Target, a translational machinery protein from Bacteroidota, possibly one domain of it: MTPRKKSGVWMDHSMAYLIELASEHTEPTTIESPFTQEVKIESLGKSEHIMHNKQQDLQWVYYKQLGDTIKNYDEVLLFGPSTAKNELANLLKTDHHFDKIKVVIENAEKMTENQMQAFVRDHFSKQ
Starting binder, a minibinder of 87 residues: QNPFLFSREQFEELREVFIKMIEEEKKELESAEDEEEKKKEAKFLMKFLRAIIRYLERQAKKNPELREEFKELIKYFKEILKELMSQ

Modelled complex:
């Protein structure tokens, strides 16, 4: 019986950090939302409706990339300060490809990469 | 394998979204009749292109198997930016 492959993902609407228990210490792999902070700032002054459509299209790209990454694991802890993790989890529930992947959600404040690693380690050590 | 790499399908989706966004903004610029409005739209489009190009450059570094595809898209947006700067 192969061990379950586990990871944590700290995320908000802009960035996600992948934390793997099995890897030796390295900096976490990151994925950046294509609706970047720079795009958000430059978009001020455009109508909210126009920018909302652009945000949705780019946010879909971000969540789809995260979902495809999550397919590599048997269990994933999603944590972070915003609703992004809940939105992703809801999206994954509608796709049967994720039926066998255990997704756990926890609220967490913005934190450093070292704190993210500790958070994930503490979570999975209780198992 | 890097688990956060773009697949080719994901790259094509991103490309389509960015091109659509830029074409929509180019249409707004082309339809502007007021010189002040035209200046505002051009400034917005240039800043928007710069933000997109910077993002794509970061992704090209992270995604070596798609490096040439990202470079081609960056070149496309840089040519538009160059045209705007010459006006």
């Amino acid at each position: 019986m192969t061990p379950r492959k586990k990871s944590g993902v700290w995320m908000d609407h802009s960035m996600a950090y992948l934390i793997e228990l099995a890897s030796e210490h390295t900096e976490p792999t990151t994925i950046e939302s294509p609706f970047t902070q720079e795009v958000k700032i430059e978009s001020l002054g455009k109508s909210e409706h126009i920018m909302h459509n652009k945000q949705q299209d780019l946010q879909w790209v971000y969540y789809k990339q995260l979902g495809d990454t999550i397919k590599n694991y048997d269990e994933v802890l999603l944590f972070g300060p915003s609703t992004a993790k809940n939105e992703l989890a809801n999206l994954l529930k509608t796709d049967h490809h994720f039926d066998k992947i255990k997704v756990v959600i926890e609220n967490a404040e913005k934190m450093t990469e070292n704190q993210m690693q500790a958070f994930v380690r503490d979570h999975f050590s209780k198992q | 394998q890097n688990p956060f790499l773009f697949s080719r399908e994901q790259f094509e989706e991103l490309r389509e979204v960015f091109i659509k966004m830029i074409e929509e903004e180019k249409k707004e610029l082309e339809s502007a009749e007021d010189e002040e409005e035209k200046k505002k739209e051009a400034k917005f489009l240039m800043k928007f292109l710069r933000a997109i190009i910077r993002y794509l450059e970061r992704q090209a570094k992270k995604n070596p198997e798609l490096r040439e595809e990202f470079k081609e898209l960056i070149k496309y947006f840089k040519e538009i930016l160059k045209e705007l700067m010459s006006q």

The site on the target mixes greasy and charged surface. Leu18, Pro34, Val39, Leu58 and Val61 offer nonpolar contact. Around them sit positive residues (Lys46, Lys54, Lys64) and negative ones (Glu32, Glu38, Glu42, Asp57, Asp68). The binder meets this surface with its N-terminal loop and two helices. No laboratory measurement stands behind anything below: the structures are modelled, and each effect is called from a structure prediction model's own confidence in the interface. Each trial is compared with the reference, the best design so far.

Trial 1 makes one mutation in the binder's loop, Phe4 to Ala. The grip of the Phe4 to Ala variant on the target tightens, by prediction, and it becomes the reference. Phe4 lies against a broad patch of the target, including Leu18, Thr30, Leu66 and Thr69. Ala4 keeps only Thr29 and Ile31, plus the hydrogen bond from its own backbone to Gln65. Fewer contacts with a better result is not something the contact list explains.

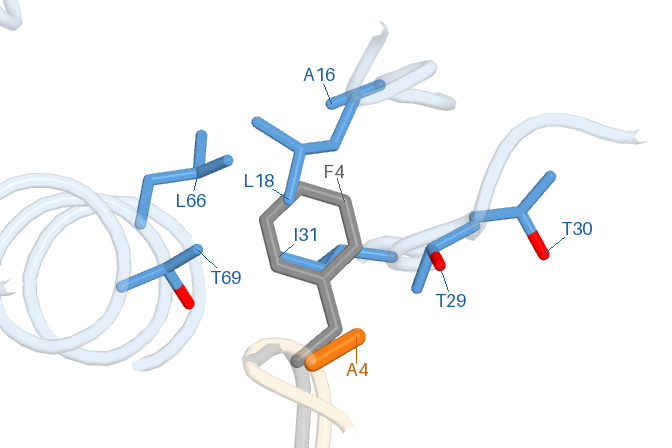
Phe4 to Ala in close-up, with the old side chain in gray, the new one in orange and target residues including Leu18, Thr30, Gly-free neighbours Leu66 and Thr69 in blue. Dashes in these pictures mark polar contacts in a single prediction; some don't hold up in repeat predictions, and the text doesn't count them.

Trial 2 turns to helix 2 of the binder, with the mutation Tyr55 to Gln. Summary line: Tyr55 to Gln and binding to the target. Direction: downward, by a large predicted margin. The reference stays. Tyr55 rests on the target's Glu32, Pro34 and Thr36, while Gln55 reaches only Pro34. A likely reason is the loss of the aromatic ring, which covers more surface than a slim polar side chain can.

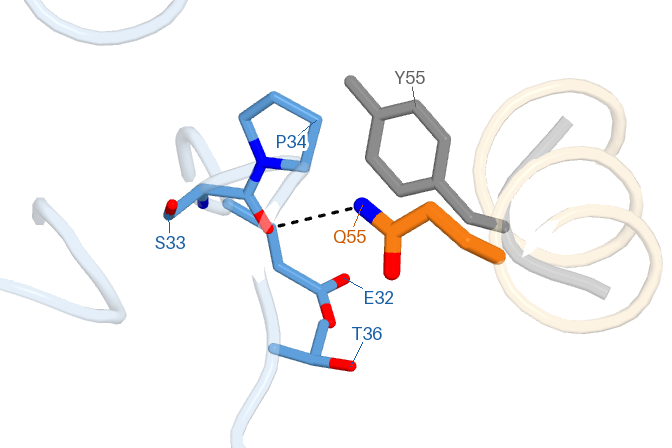
Tyr55 to Gln in close-up, with the target's Glu32, Ser33, Pro34 and Thr36.

Trial 3 tries Glu41 to Leu, at the start of the binder's helix 2; binding to the target holds steady, per model, and the reference is unchanged. Glu41 forms a salt bridge with the target's Lys46, and Leu41 has only a marginal contact there. The charge pair at this position therefore seems to add little, perhaps because other acidic residues of the binder also reach Lys46.

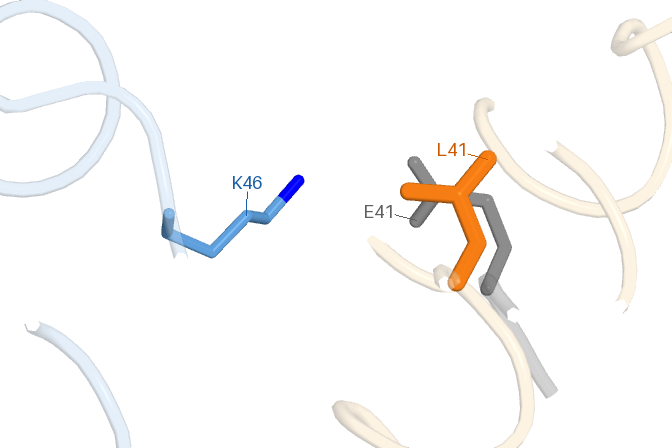
Glu41 to Leu in close-up, with the target's Lys46.

Trial 4 combines three mutations: Leu14 to Glu and Glu24 to Gln in helix 1, and Glu41 to Phe in helix 2. Against the reference, the triple variant likely loses on binding, and by a wide margin, so it is dropped. Glu14 still touches the target's Pro34 and Val61, but it sets a charge against nonpolar side chains, a plausible source of trouble. Gln24 gives up a salt bridge with Lys54, Phe41 gives up the one with Lys46, and the loop loses contacts at Thr69 and Thr29. The trial cannot divide the blame among the three.

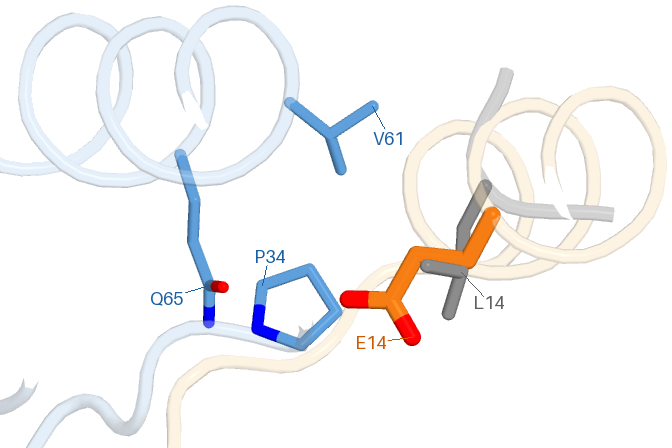
Leu14 to Glu in close-up, with the target's Pro34, Val61 and Gln65.

Trial 5 also carries three mutations: Glu9 to Asn and Glu13 to Thr in helix 1, and Arg54 to Lys in helix 2. Together they yield a binder that, compared to the reference, is predicted to grip the target less firmly; the reference stays. Glu13 pairs with the target's Lys64, and Thr13, being uncharged, cannot. Asn9 makes no steady contact. Lys54, in contrast, forms a salt bridge with the target's Glu38, so the lost negative charge near Lys64 is the likelier weakness, though the mutations are not separated.

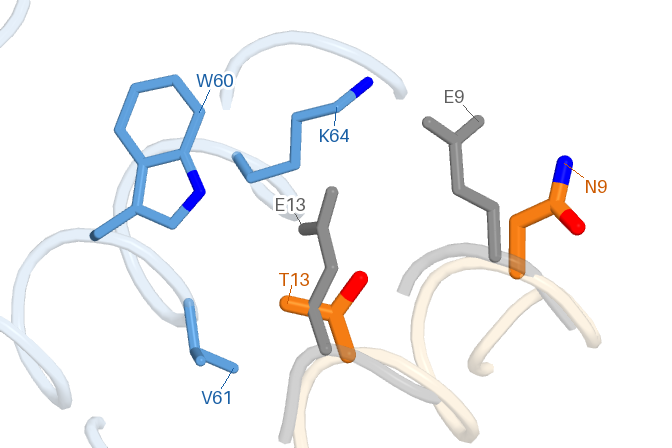
Glu13 to Thr and Glu9 to Asn in close-up, with the target's Trp60, Val61 and Lys64.

Trial 6 joins Ala4 to Ser in the loop with Glu41 to Gly and Arg58 to Lys in helix 2. The grip of this variant on the target loosens, by prediction, and the reference is kept. Lys58 preserves the salt bridge with the target's Glu32. Ser4 loses steady contact altogether, and Pro3 lets go of Thr69, although Leu5 picks up a backbone hydrogen bond to Gln65. Gly41 drops the pairing with Lys46. The disturbed loop may be the cause, but the trial does not isolate it.

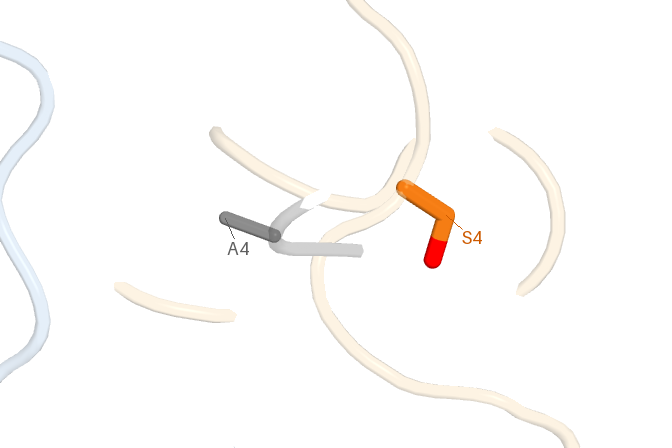
Ala4 to Ser in close-up, with the old binder laid onto the new pose and no target residue close enough to be drawn.

Trial 7 combines Ala4 to Glu in the loop, Glu9 to Arg in helix 1 and Arg58 to Met in helix 2. Summary line: this triple mutation and binding to the target. Direction: downward, and far so, as predicted. The reference stands. Glu4 has no steady contact, Arg9 brings a positive charge close to the target's positive Lys64, and Met58 touches Glu32 but cannot form Arg58's salt bridge. Poorly matched charge is a reasonable inference for the group, not a verdict on any one member.

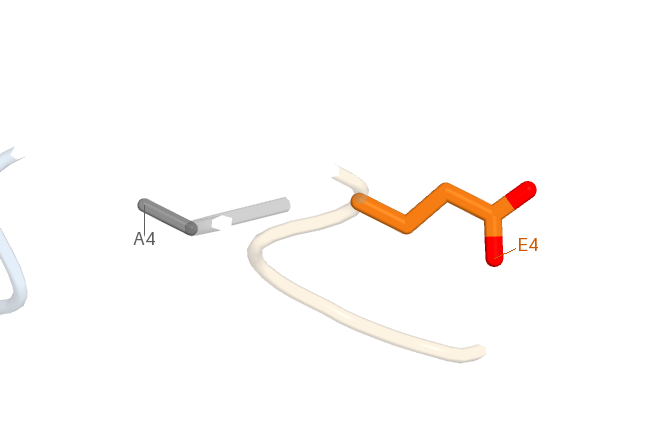
Ala4 to Glu in close-up, with the old binder laid onto the new pose and no target residue close enough to be drawn.

Trial 8 tries Lys47 to Arg in helix 2; binding to the target holds steady, per model, and the reference does not change. Lys47 lies against the target's Glu42. Arg47 does the same and adds a salt bridge. Both side chains are positive, which may be why the exchange matters so little.

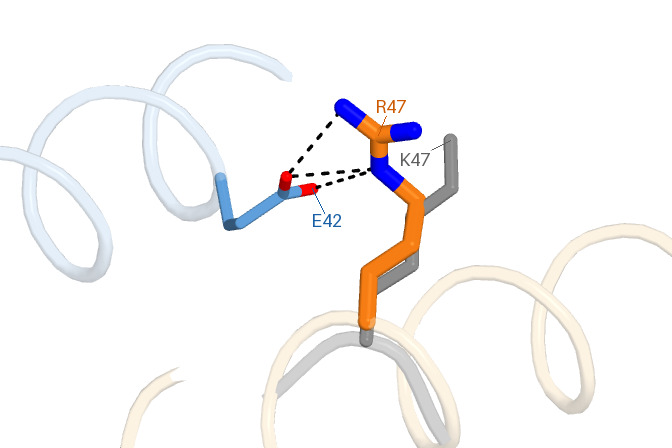
Lys47 to Arg in close-up, with the target's Glu42.

Trial 9 trims a ring in helix 2 with the mutation Phe48 to Leu. Against the reference, it likely ties on binding, and it is not carried forward. Both side chains sit against the target's Val39. Since Leu is also nonpolar, it probably suits that neighbor about as well. Small gains at Lys64 and Lys54 come with small losses at Thr29 and Lys54.

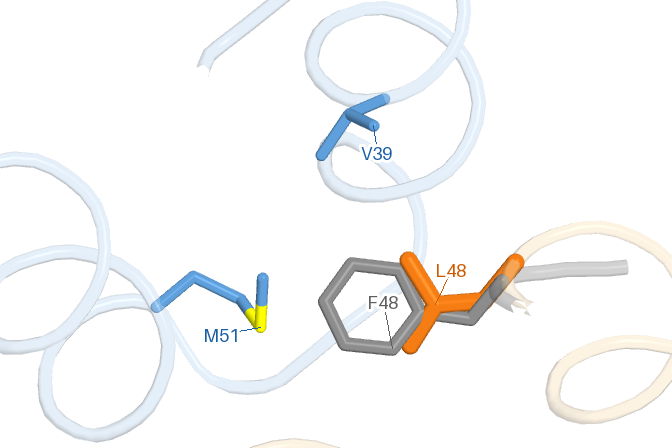
Phe48 to Leu in close-up, with the target's Val39 and Met51.

Trial 10 brings together Pro3 to Gly in the loop, Phe18 to Met in helix 1 and Phe44 to Trp in helix 2. The result is a binder predicted to grip the target just as firmly as the reference, which stays in place. Gly3 loses its contacts with Leu18 and Thr69. Met18 still covers Leu58. Trp44 gains a hydrogen bond to the backbone of Glu42 and touches Ser43, Lys46 and Met51. Gains and losses may cancel, but the combination hides the individual effects.

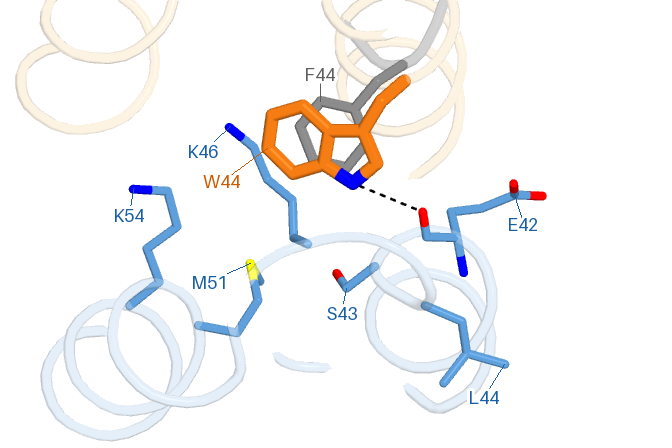
Phe44 to Trp in close-up, with target residues including Glu42, Ser43, Lys46 and Met51.

Trial 11 makes three mutations in helix 2: Phe44 to Met, Lys47 to Met and Ile52 to Leu. The grip of this variant on the target tightens, by prediction, and all three mutations enter the reference. Met44 lies against Gly45 and Lys46, Met47 still touches Glu42, and Leu52 just grazes Val39. Elsewhere, Glu24 loses its salt bridge with Lys54. The contacts do not clearly account for the gain, and no single mutation can claim it.

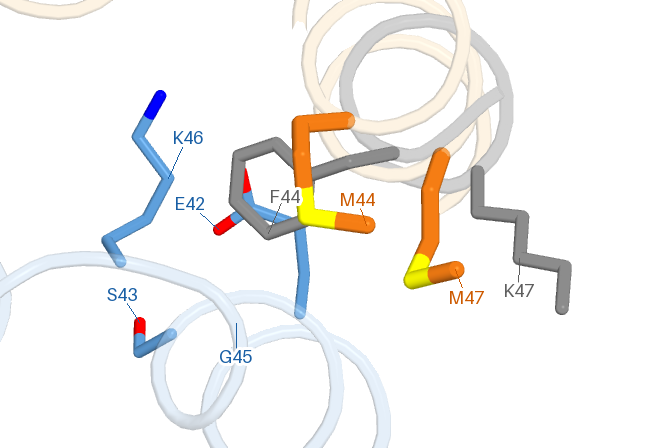
Phe44 to Met and Lys47 to Met in close-up, with the target's Glu42, Ser43, Gly45 and Lys46.

Trial 12 combines Leu5 to Asn in the loop, Glu25 to Trp in helix 1 and Phe48 to His in helix 2. Summary line: this triple mutation and binding to the target. Direction: downward, with a large predicted loss. The reference holds. Glu25 pairs with the target's Lys54, and Trp25 touches that lysine without a charge to offer it. His48 keeps Val39 but loses Glu42 and Lys54. The missing negative charge is one likely factor among several.

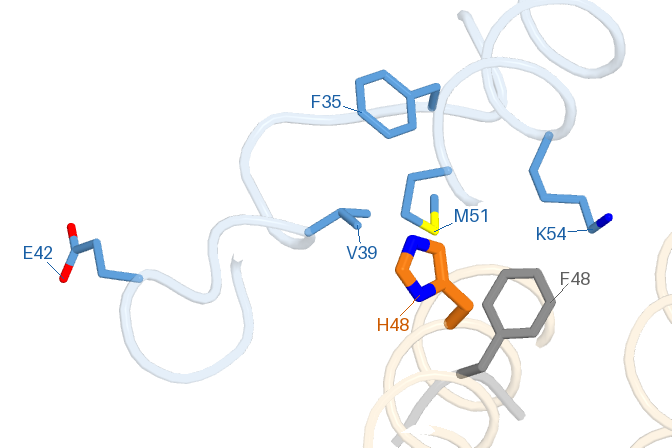
Phe48 to His in close-up, with target residues including Val39, Glu42, Met51 and Lys54.

Trial 13 tries Gln10 to Thr and Lys20 to Pro in helix 1 with Arg58 to Glu in helix 2; binding to the target drops sharply, per model, and the reference remains. The binder's pose shifts. Thr10 keeps a hydrogen bond to Asp68, but Pro20 loses Lys20's salt bridge with Asp57, and Glu58 loses Arg58's with Glu32. Proline tends to disrupt helices, and Glu58 is negative like Glu32, so either could contribute.

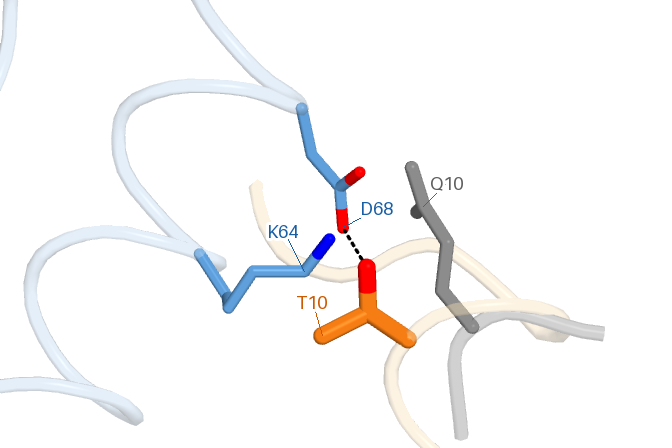
Gln10 to Thr in close-up, with the old binder laid onto the new pose and the target's Lys64 and Asp68.

Trial 14 shortens an acidic side chain in helix 1 with Glu28 to Asp. Against the reference, it likely ties on binding, and the reference is unchanged. Both versions form a salt bridge with the target's Lys46. The negative charge is kept, which probably explains the tie.

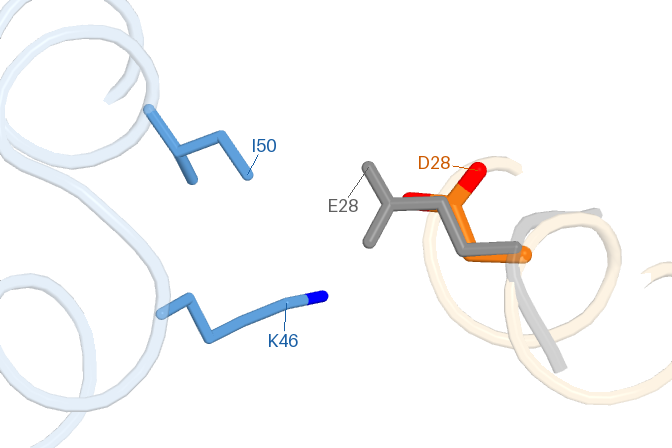
Glu28 to Asp in close-up, with the target's Lys46 and Ile50.

Trial 15 tests Gln10 to Thr by itself, in helix 1. It yields a binder that, compared to the reference, is predicted to grip the target more firmly, and the mutation is carried forward. Thr10 keeps the hydrogen bond to Asp68 and the contact with Gln65, and adds Lys64. Nearby, Ser7 gains hydrogen bonds to Asp68, and Glu13 gains one to Trp60. These added polar contacts may be the reason. The heavy loss in trial 13 thus points toward Pro20, Glu58 or both.

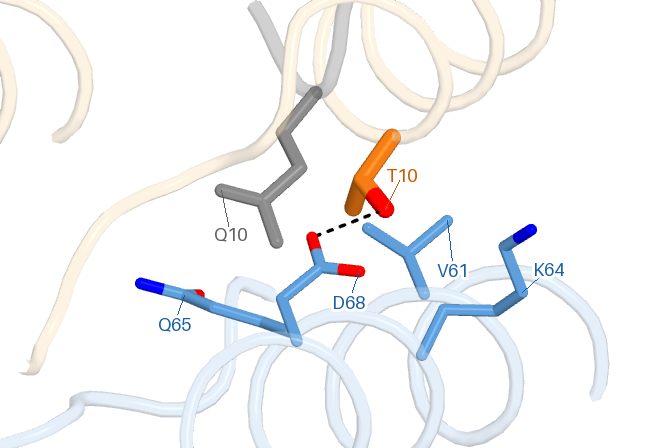
Gln10 to Thr in close-up, with the target's Val61, Lys64, Gln65 and Asp68.

Trial 16 makes the single mutation Glu25 to Thr in helix 1. The grip of the Glu25 to Thr variant on the target loosens greatly, by prediction, and the reference stays. Glu25 forms salt bridges with both Lys46 and Lys54, despite lying near the like-charged Glu42. Thr25 has no charge and only grazes Lys54. Losing the attraction to two lysines is the likely reason; Lys20 and Met44 lose contacts as well.

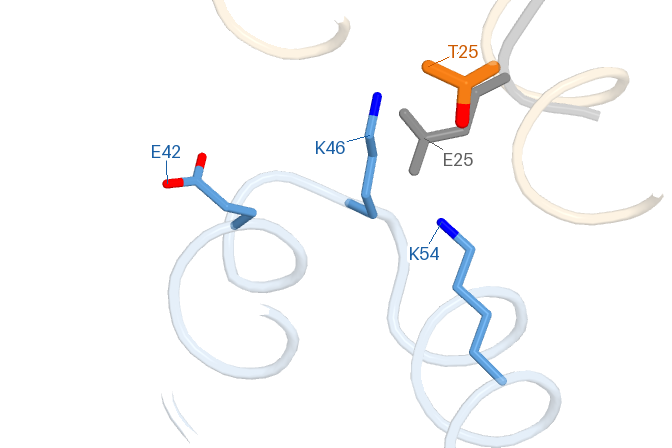
Glu25 to Thr in close-up, with the target's Glu42, Lys46 and Lys54.

Trial 17 enlarges a ring in helix 1 with the mutation Phe18 to Trp. Summary line: Phe18 to Trp and binding to the target. Direction: downward, again by a large predicted margin. The reference is kept. Trp18 still touches Pro34 and Leu58, yet Lys20 loses its salt bridge with Asp57 and Met21 its contact with Leu58. The extra bulk may disturb these neighbors.

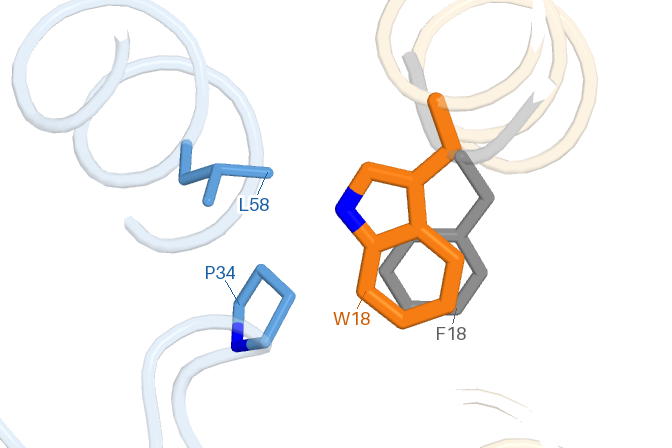
Phe18 to Trp in close-up, with the target's Pro34 and Leu58.

The overall best is therefore the reference from trial 15, which carries Phe4 to Ala, Gln10 to Thr, Phe44 to Met, Lys47 to Met and Ile52 to Leu. It is predicted to bind far better than the starting design.
Final binder: QNPALFSRETFEELREVFIKMIEEEKKELESAEDEEEKKKEAKMLMMFLRALIRYLERQAKKNPELREEFKELIKYFKEILKELMSQ

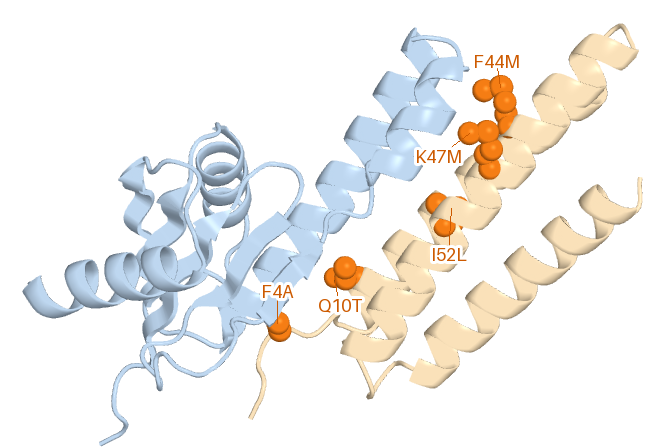
The whole final complex, with the target in pale blue, the binder in pale orange and the side chains that differ from the start as orange spheres.

What does this target want from a binder? In helix 1, the predictions favor a negative side chain at position 25, facing Lys46 and Lys54; this is the clearest charge lesson, since Thr alone fails badly there. Position 28 accepts Glu or Asp, while position 41 tolerates losing its charge to Leu. Near Lys64, keeping Glu13 and avoiding a positive residue at 9 looks sensible, though only combined trials speak to it.

For the nonpolar surface, the predictions favor Tyr at 55 over Gln, and Phe at 18 over the larger Trp. Leu14 is best left nonpolar, on the weaker evidence of a combined trial. Position 48 accepts Phe or Leu. Met at 44 and 47 comes with a gain shared with Leu52.

In the loop, position 4 favors small, nonpolar Ala over Phe; Ser and Glu appear only in losing combinations. Thr at 10 is favored beside Asp68. At 58, Arg suits Glu32, and replacing it with Met or Glu is best avoided, with the caution that neither was tried alone. Proline at 20, inside a helix, carries the same warning.